Student: A helical tyrosine faces the antibody at this site on 3-hydroxybutyryl-CoA dehydrogenase from Gammaproteobacteria.

The target sequence: MYFLTSPLNAADLEKCAGIEYTADTMMTFHQMGSDVEKAKDTYAKLFKEKSEIFNKIVDEAKNSPVYADEKEAENAIENFKSKWKKYCLEHNID

The starting antibody Fv: VH: QVQLVQSGAEVKKPGASVKVSCKAFGYTFTKYYIHWVRQAPGQGLEWVGWINPYFDITNYAQKFQGRVTMTRDTSISTAYMELSRLRSDDTAVYYCARLENRKLGFDIWGQGTMVTVSS VL: DIQMTQSPSSVSASVGDRVTIACRASESGDMQLNWYQQRPGKAPQLLIYARSRLQSGVPSRFSGSGSGTDFTLTINSLQPEDFATYYCQQNGNFRWTFGGGTKLEIK

Modelled complex:
């Protein structure tokens, strides 16, 4: 059966997309000088049991360096996004 | 080509509801917020609210709380705005716009939908 | 919601003039400010984002500046195509609001 070596399906490929999107958005706001703490209320209402992970994403973004150089800021956003997607996949967070 | 295409003009009576659609082309619909902005004839731009199509969460301007509902259908990459209990001062062009994540600005706008409310 | 006060509401100017448009927020803070250009009968177009960064394709005669509560759009050496209405926009608290607009008319 050829699926024995292919563990991913469409649902698995969408896994962690929400966390990835949140990390991208929060770090983008932070790098542009916005106070990302204010996003917690919006996300807490949506993800009652999962609000902890979104709060952690916000907190880590808030405490990260802000870069004046546009390319360094973009790299920070990409790295932050990739880190949280990897964390989500490794811990089987939906 | 990246674009947002809206439904056609509507004429409504006071007290009715209107539902405007906004279909996305050329990009992954669920990766961007959709905002709604209206403009009464000869007036300025007024933010109505946003929907996050991935999470199906919304945030509305205070003025529209209780009268507006924003929804989406991800299978057809389409966002909707429904405004209820229409009054004549709801007469406006209604735009949908995409929030560009890395600019935090509205980089793609629909063509607008004229909604006329007249008795 | 944060209120944006835009001034002047209209301005008459000639081709080649320098025009400055101001936008003031009701609260100081962590907002980013964008500028949009709207030509008659058209949807608005993003002109400047992050206070001072030009959107792709926007001529260098446009510039944005400001911080805190006070922001400025400057157009150097006006061209015929610049006669339009300009709106500032803020995004604090994950809520977007626009200024009232400035109509730039040919003198």
């Amino acid at each position: 059966m050829y699926f024995l070596t292919s563990p991913l399906n469409a649902a698995d490929l969408e896994k962690c997309a929400g966390i990835e999107y949140t990390a991208d958005t929060m770090m983008t706001f932070h790098q542009m000088g916005s106070d990302v703490e204010k996003a917690k209320d919006t996300y807490a209402k949506l993800f009652k049991e999962k609000s902890e992970i979104f709060n952690k994403i916000v907190d880590e973004a808030k405490n990260s360096p802000v870069y004046a150089d546009e390319k360094e800021a973009e790299n920070a956003i990409e790295n932050f996004k990739s880190k949280w997607k990897k964390y989500c996949l490794e811990h089987n967070i939906d | 080509q990246v674009q947002l295409v809206q439904s056609g003009a509507e004429v409504k009576k006071p007290g009715a509801s209107v539902k405007v659609s906004c279909k996305a082309f050329g990009y992954t619909f669920t990766k961007y917020y959709i905002h709604w902005v209206r403009q009464a004839p000869g007036q300025g731009l007024e933010w109505v609210g946003w929907i996050n199509p991935y999470f199906d969460i919304t945030n509305y301007a205070q003025k529209f709380q209780g009268r507006v509902t924003m929804t989406r259908d991800t299978s057809i990459s389409t966002a909707y705005m429904e405004l209820s209990r229409l009054r004549s001062d709801d007469t406006a062009v209604y735009y949908c716009a995409r929030l560009e994540n890395r600019k935090l600005g509205f980089d793609i706008w629909g063509q607008g939908t004229m909604v006329t409310v007249s008795s | 919601d944060i209120q944006m006060t835009q001034s002047p509401s209209s301005v008459s100017a000639s081709v080649g003039d320098r025009v400055t448009i101001a936008c003031r927020a009701s609260e100081s803070g962590d907002m980013q400010l964008n500028w949009y250009q709207q030509r008659p009968g058209k949807a608005p177009q993003l002109l400047i984002y992050a206070r001072s960064r030009l959107q792709s394709g926007v001529p260098s005669r446009f510039s944005g500046s400001g911080s805190g509560t006070d922001f400025t759009l400057t157009i150097n050496s006006l061209q015929p195509e610049d006669f339009a209405t300009y709106y500032c926009q803020q995004n604090g608290n994950f809520r977007w609001t626009f200024g009232g607009g400035t109509k730039l008319e040919i003198k």

What surrounds that tyrosine?

Tutor: Target Tyr21 shares the site with hydrophobic Phe29, Met32 and Phe47 and acidic Asp24, Glu74 and Glu78. Numbering runs sequentially along each chain, not by an antibody scheme. All structures and binding effects here are computed, and none is a laboratory measurement. Each round is compared with the incumbent, the best design so far.

Student: What comes of heavy-chain R102I with light-chain D30H+W96R?

Tutor: It underperforms badly in silico. At the start, Arg102 in CDR-H3 forms salt bridges with target Asp24 and Glu78, and the backbone of light-chain Asp30 hydrogen-bonds to target Ser34. The variant cannot be placed reliably, so blaming lost charge pairing is an inference.

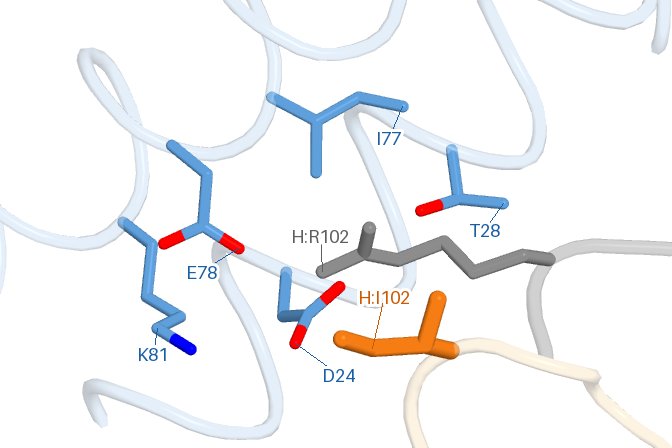
Heavy-chain R102I near target Asp24, Ile77 and Glu78, with the old side chain gray, the new orange and target residues blue. The close-ups each come from a single predicted structure, whose polar contacts are dashed; some don't hold up in repeat predictions, and the text doesn't count them.

Student: And heavy-chain N101F+R102L with light-chain D30F?

Tutor: This is predicted to diminish binding sharply. Again no trustworthy pose emerges. Heavy-chain Asn101 has little contact to lose, but leucine cannot reproduce Arg102's salt bridges.

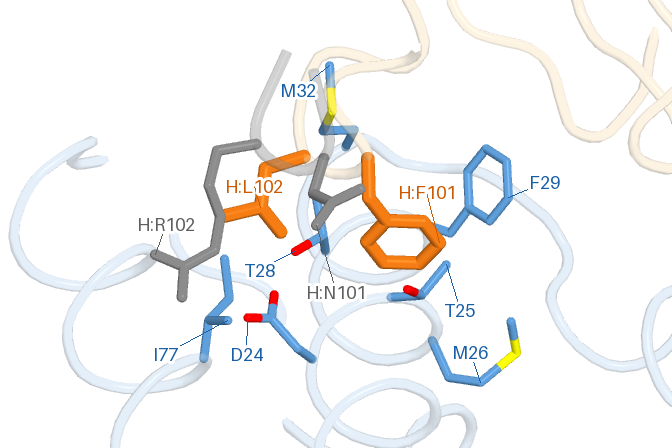
Heavy-chain N101F+R102L overlaid on the earlier pose, near target Asp24, Thr28 and Phe29.

Student: What about heavy-chain Y54F+N101L with light-chain M31K?

Tutor: It outperforms the start in silico and becomes the incumbent. Heavy-chain Leu101 rests against target Thr25, Thr28 and Phe29, where asparagine only skims the surface. In CDR-H2, Phe54 adds contact with target Tyr21. In CDR-L1, Lys31 replaces a disengaged methionine, hydrogen-bonding to the backbones of target Gln31 and Tyr67 and touching Met32. Any of these could contribute.

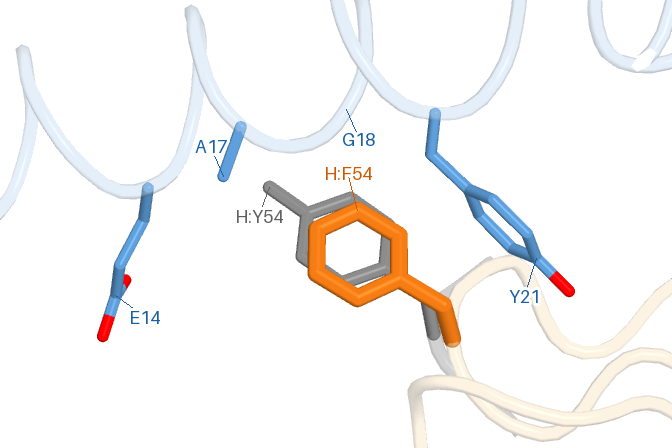
Heavy-chain Y54F beside target Ala17, Gly18 and Tyr21.

Student: How does heavy-chain Y32L+F54V+N59Q fare?

Tutor: It is predicted to be harmful. Val54 still meets target Ala17 and Gly18 but misses Tyr21, and Leu32 makes no lasting contact. Gln59 gains a hydrogen bond to target Tyr43 while heavy-chain Tyr33 loses its own. Poorer coverage of target Tyr21 may be the cost.

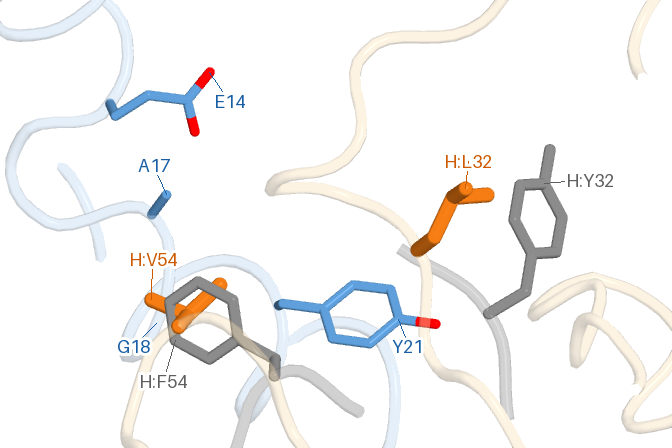
Heavy-chain Y32L+F54V near target Ala17, Gly18 and Tyr21.

Student: And heavy-chain L101Y+R102N?

Tutor: That pair underperforms in silico. Tyr101 keeps leucine's packing and adds a hydrogen bond to target Tyr21. Short, neutral Asn102, however, gives up the incumbent's salt bridges with target Asp24, Glu74 and Glu78, which probably outweighs that gain.

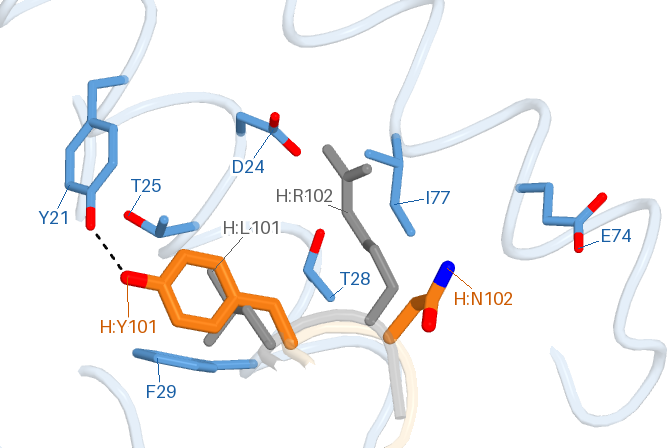
Heavy-chain L101Y+R102N among target Tyr21, Asp24, Phe29 and Glu74.

Student: What does heavy-chain L101H+R102L do?

Tutor: It is predicted to be very harmful. His101 hydrogen-bonds to target Asp24 but lets go of Thr25 and Phe29, while Leu102 only brushes the target. Hydrophobic packing and charge pairing appear to suffer together.

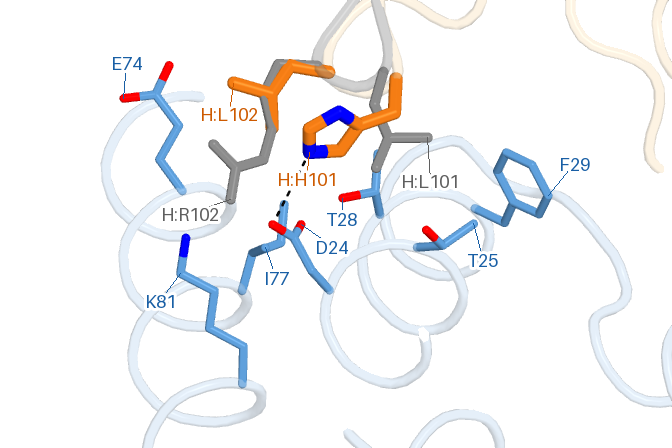
Heavy-chain L101H+R102L near target Asp24, Thr28, Phe29 and Glu74.

Student: How about heavy-chain K31N+R102S with light-chain F94L?

Tutor: Predicted binding diminishes steeply. Heavy-chain Asn31 gains a backbone hydrogen bond to target Tyr21, but Ser102 forfeits the salt bridges. In CDR-L3, Leu94 retains target Phe29 and Ala39 while losing Lys38. The missing arginine is a recurring suspect, though it never changes alone.

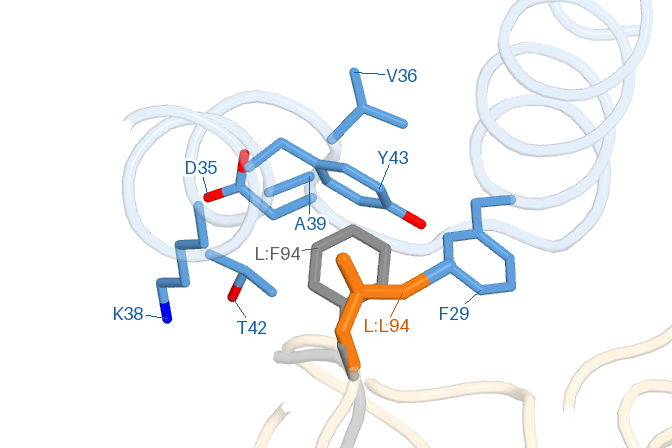
Light-chain F94L beside target Phe29, Lys38 and Ala39.

Student: What happens with heavy-chain F54Y + light-chain N91E?

Tutor: This is predicted to boost binding, and both replacements carry forward. The restored Tyr54 keeps its ring against target Tyr21 and hydrogen-bonds to the backbone of Gly18, presumably through its hydroxyl. In CDR-L3, Glu91 hydrogen-bonds to target Ser34 just as asparagine does, so its share is unclear.

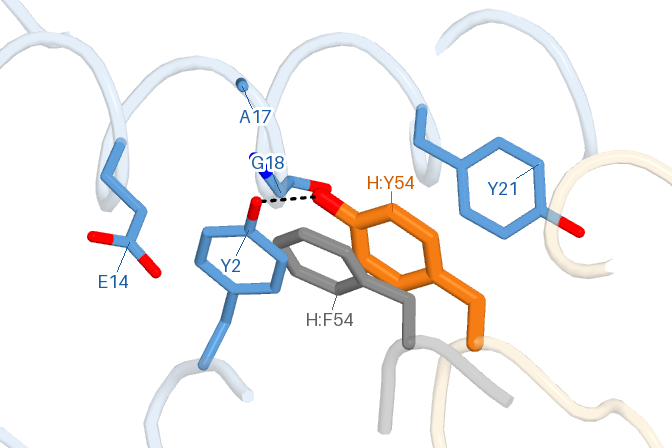
Heavy-chain F54Y beside target Ala17, Gly18 and Tyr21.

Student: And heavy-chain Y33L+L101R+L104R?

Tutor: It underperforms by a wide margin in silico. In CDR-H1, Leu33 loses tyrosine's hydrogen bond to target Tyr43 and its contact with Thr25 and Phe29. Arg101 pairs with target Asp24, and Arg104 hydrogen-bonds to target Ser34, without rescuing the design. Arg104 also brings charge beside target Phe29 and Met32, which may suit leucine better.

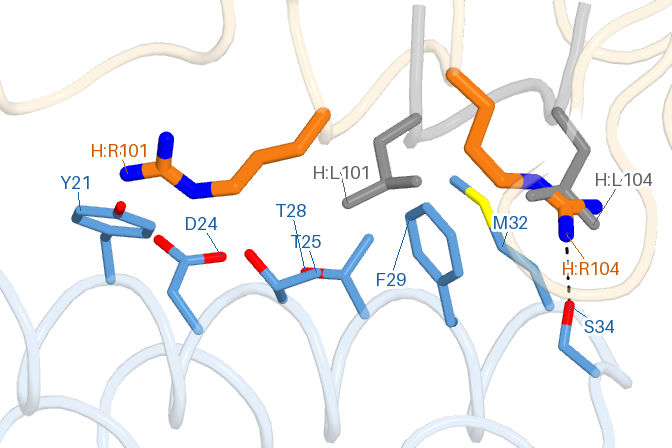
Heavy-chain L101R+L104R among target Asp24, Phe29, Met32 and Ser34.

Student: What of heavy-chain T30I+L101N?

Tutor: The pair is predicted to be helpful, giving a new incumbent. In CDR-H1, Ile30 reaches target Leu8, a hydrophobic match, whereas threonine merely grazes target Tyr21. The restored Asn101 keeps target Thr28 and Phe29 but drops Thr25, and heavy-chain Leu99 now meets target Phe29. Leucine at 101 thus seems dispensable.

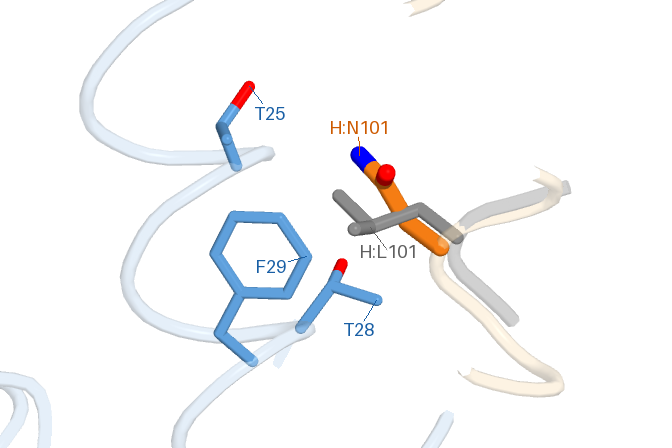
Heavy-chain L101N beside target Thr25, Thr28 and Phe29.

Student: How does heavy-chain Y33L+F55S+N59H compare?

Tutor: It is predicted to diminish binding greatly. In CDR-H2, Phe55 nestles among target Leu13, Tyr21 and Phe47, a surface that small, polar serine hardly reaches. Leu33 trades target Phe29 and Tyr43 for Tyr21, His59 finds target Leu46, and the antibody shifts. Losing the aromatic rings plausibly unsettles it.

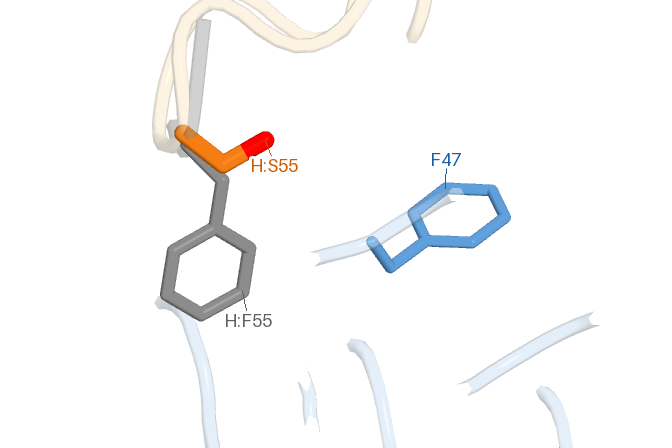
Heavy-chain F55S near target Phe47, with the old binder overlaid on the new pose.

Student: And heavy-chain L99R + light-chain E91D?

Tutor: In silico, it underperforms the incumbent. Asp91 keeps the charge but loses the hydrogen bond to target Ser34. Length alone is a doubtful explanation, since similarly short asparagine makes that bond. Arg99 still lies against target Phe29, where its charge may be unwelcome, and heavy-chain Tyr33 loses contact with that ring.

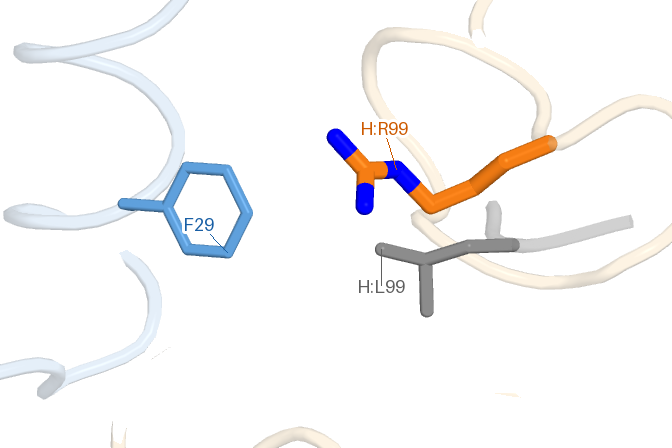
Heavy-chain L99R beside target Phe29.

Student: What about heavy-chain Y54F + light-chain N93S?

Tutor: This is predicted to be harmless, with no real gain, so the incumbent stays. Heavy-chain Phe54 loses the hydrogen bond to target Gly18 but keeps the packing, and Ser93 touches target Lys38 as asparagine does. The ring at 54 seems to matter more than its hydroxyl, which cautions against crediting the earlier gain to F54Y alone.

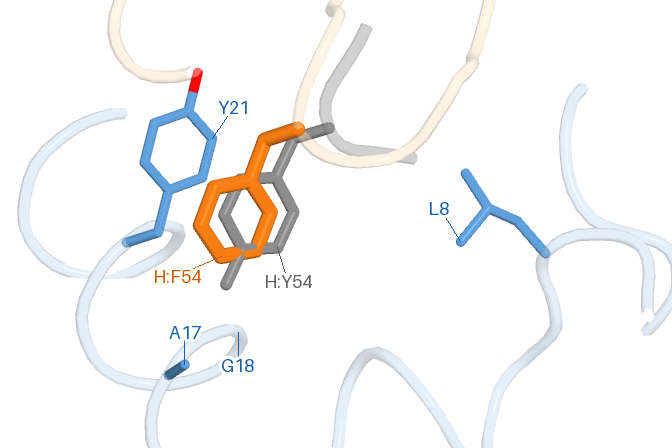
Heavy-chain Y54F near target Leu8, Ala17, Gly18 and Tyr21.

Student: What follows from heavy-chain L99Y+N101Y?

Tutor: It heavily underperforms in silico. Tyr99 stays on target Phe29, while Tyr101 leaves that ring and hydrogen-bonds to target Asp24. Heavy-chain Tyr33 also loses target Phe29, and heavy-chain Asn52 its hydrogen bond to target Tyr21. The added bulk may crowd CDR-H3 and its neighbours.

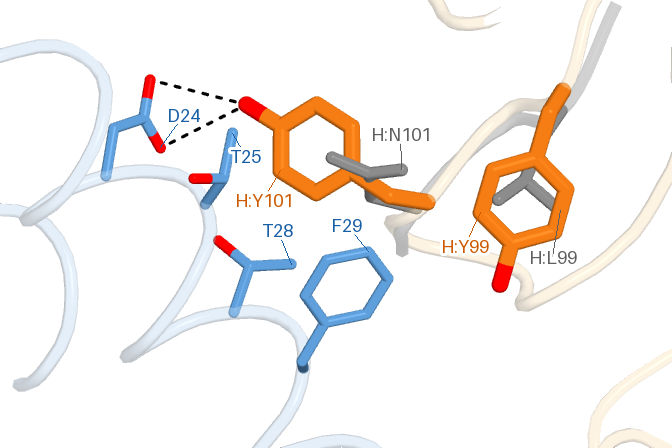
Heavy-chain L99Y+N101Y near target Asp24, Thr28 and Phe29.

Student: And heavy-chain N52R+Y54M+R102K?

Tutor: The combination is predicted to be severely harmful. It replaces residues that hydrogen-bond to target Tyr21 and Gly18, along with the arginine facing the acidic patch. Lysine preserves that charge, but the modelled pose is too uncertain to show which replacement is responsible.

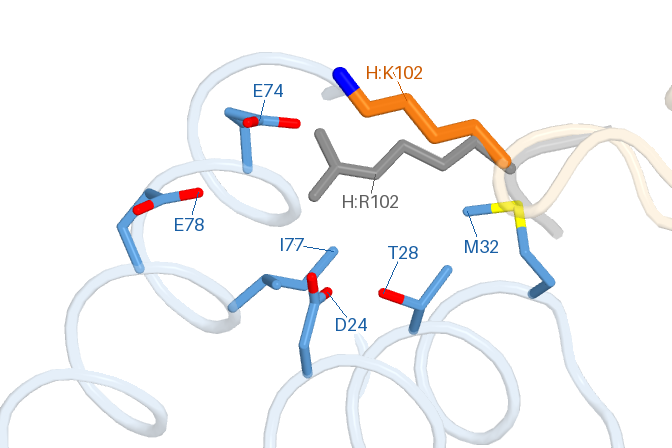
Heavy-chain R102K overlaid on the earlier pose, near target Asp24, Glu74 and Glu78.

Student: How does heavy-chain I57M+K103Y turn out?

Tutor: Binding is predicted to diminish drastically. In CDR-H2, Ile57 sits against target Tyr43, Leu46 and Phe47; methionine keeps Tyr43 but exchanges the others for target Phe54. Lys103 scarcely meets the target, and tyrosine finds no stable partner. The antibody moves, suggesting that branched isoleucine may help seat it.

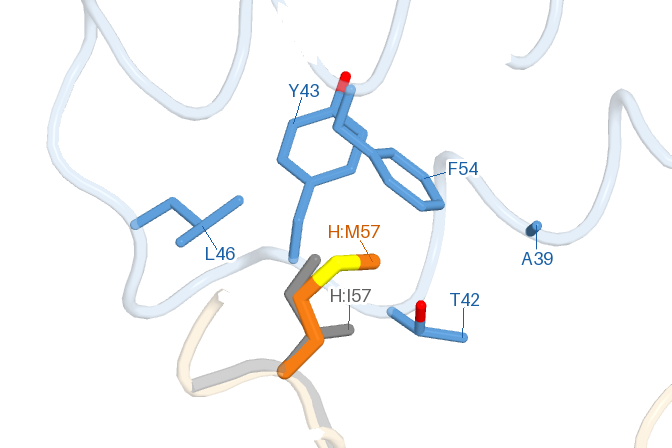
Heavy-chain I57M near target Tyr43, Leu46 and Phe54, with the old binder overlaid on the new pose.

Student: What about heavy-chain K31W+N52I with light-chain F94R?

Tutor: It performs about equally in silico, and the incumbent stays. Heavy-chain Trp31 covers target Ala17 and Tyr21, where lysine makes little contact, and Ile52 swaps a hydrogen bond to target Tyr21 for packing. Light-chain Arg94 loses target Phe29 and Val36. The pose changes, and heavy-chain Tyr33 loses its contacts with target Phe29 and Tyr43, so new packing may offset the losses.

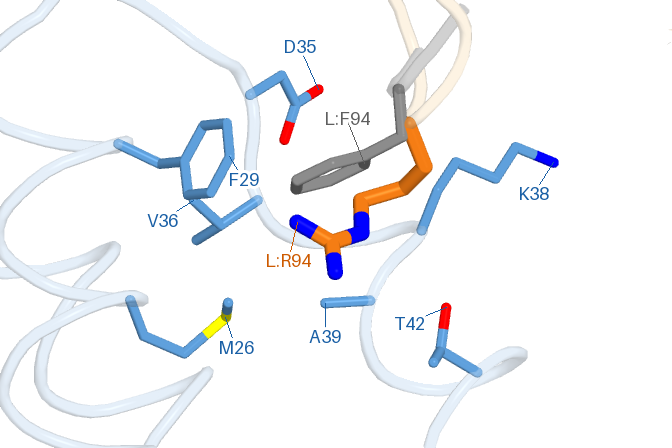
Light-chain F94R among target Phe29, Val36, Lys38 and Ala39.

Student: Which design comes out best overall?

Tutor: The incumbent from the heavy-chain T30I+L101N round, which far outperforms the start in silico and has a confidently predicted interface. It differs from the start by heavy-chain T30I and light-chain M31K+N91E. Light-chain Lys31 no longer shows its earlier contacts, so the interface explains the gain only partly.

Its sequence: VH: QVQLVQSGAEVKKPGASVKVSCKAFGYTFIKYYIHWVRQAPGQGLEWVGWINPYFDITNYAQKFQGRVTMTRDTSISTAYMELSRLRSDDTAVYYCARLENRKLGFDIWGQGTMVTVSS VL: DIQMTQSPSSVSASVGDRVTIACRASESGDKQLNWYQQRPGKAPQLLIYARSRLQSGVPSRFSGSGSGTDFTLTINSLQPEDFATYYCQQEGNFRWTFGGGTKLEIK

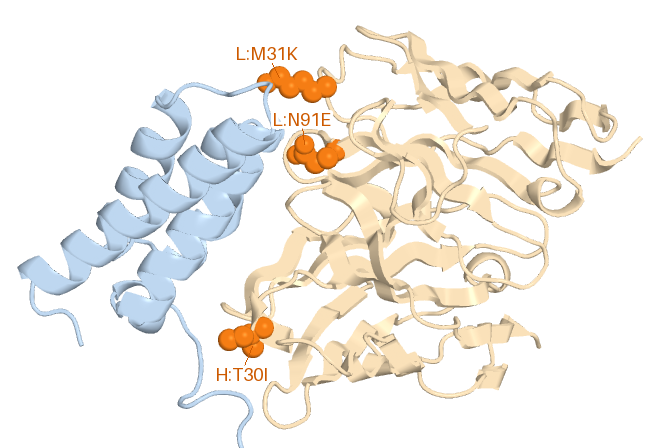
The whole final complex, with the target pale blue, the binder pale orange and side chains that differ from the start as orange spheres.

Student: What does this target want from a binder?

Tutor: Since replacements always come in groups, each preference is an inference. The predictions most consistently favor heavy-chain Arg102, long and positive, facing target Asp24, Glu74 and Glu78. Around target Phe29 and Met32, they favor uncharged packing from heavy-chain Tyr33, Leu99 and Leu104, with a modest asparagine or leucine at 101.

In CDR-H2, they favor an aromatic ring at 54 against target Gly18 and Tyr21, and hydrophobic Phe55 and Ile57 around target Phe47. The best design also sets heavy-chain Ile30 against target Leu8 and has light-chain Glu91 hydrogen-bonding to target Ser34. Heavy-chain positions 31 and 52 and light-chain positions 93 and 94 tolerate change in some combinations.

The predictions argue against replacing heavy-chain Arg102, stripping the rings from heavy-chain positions 33, 54 and 55, or adding bulk or charge to CDR-H3 beside target Phe29, even when a new hydrogen bond comes in exchange.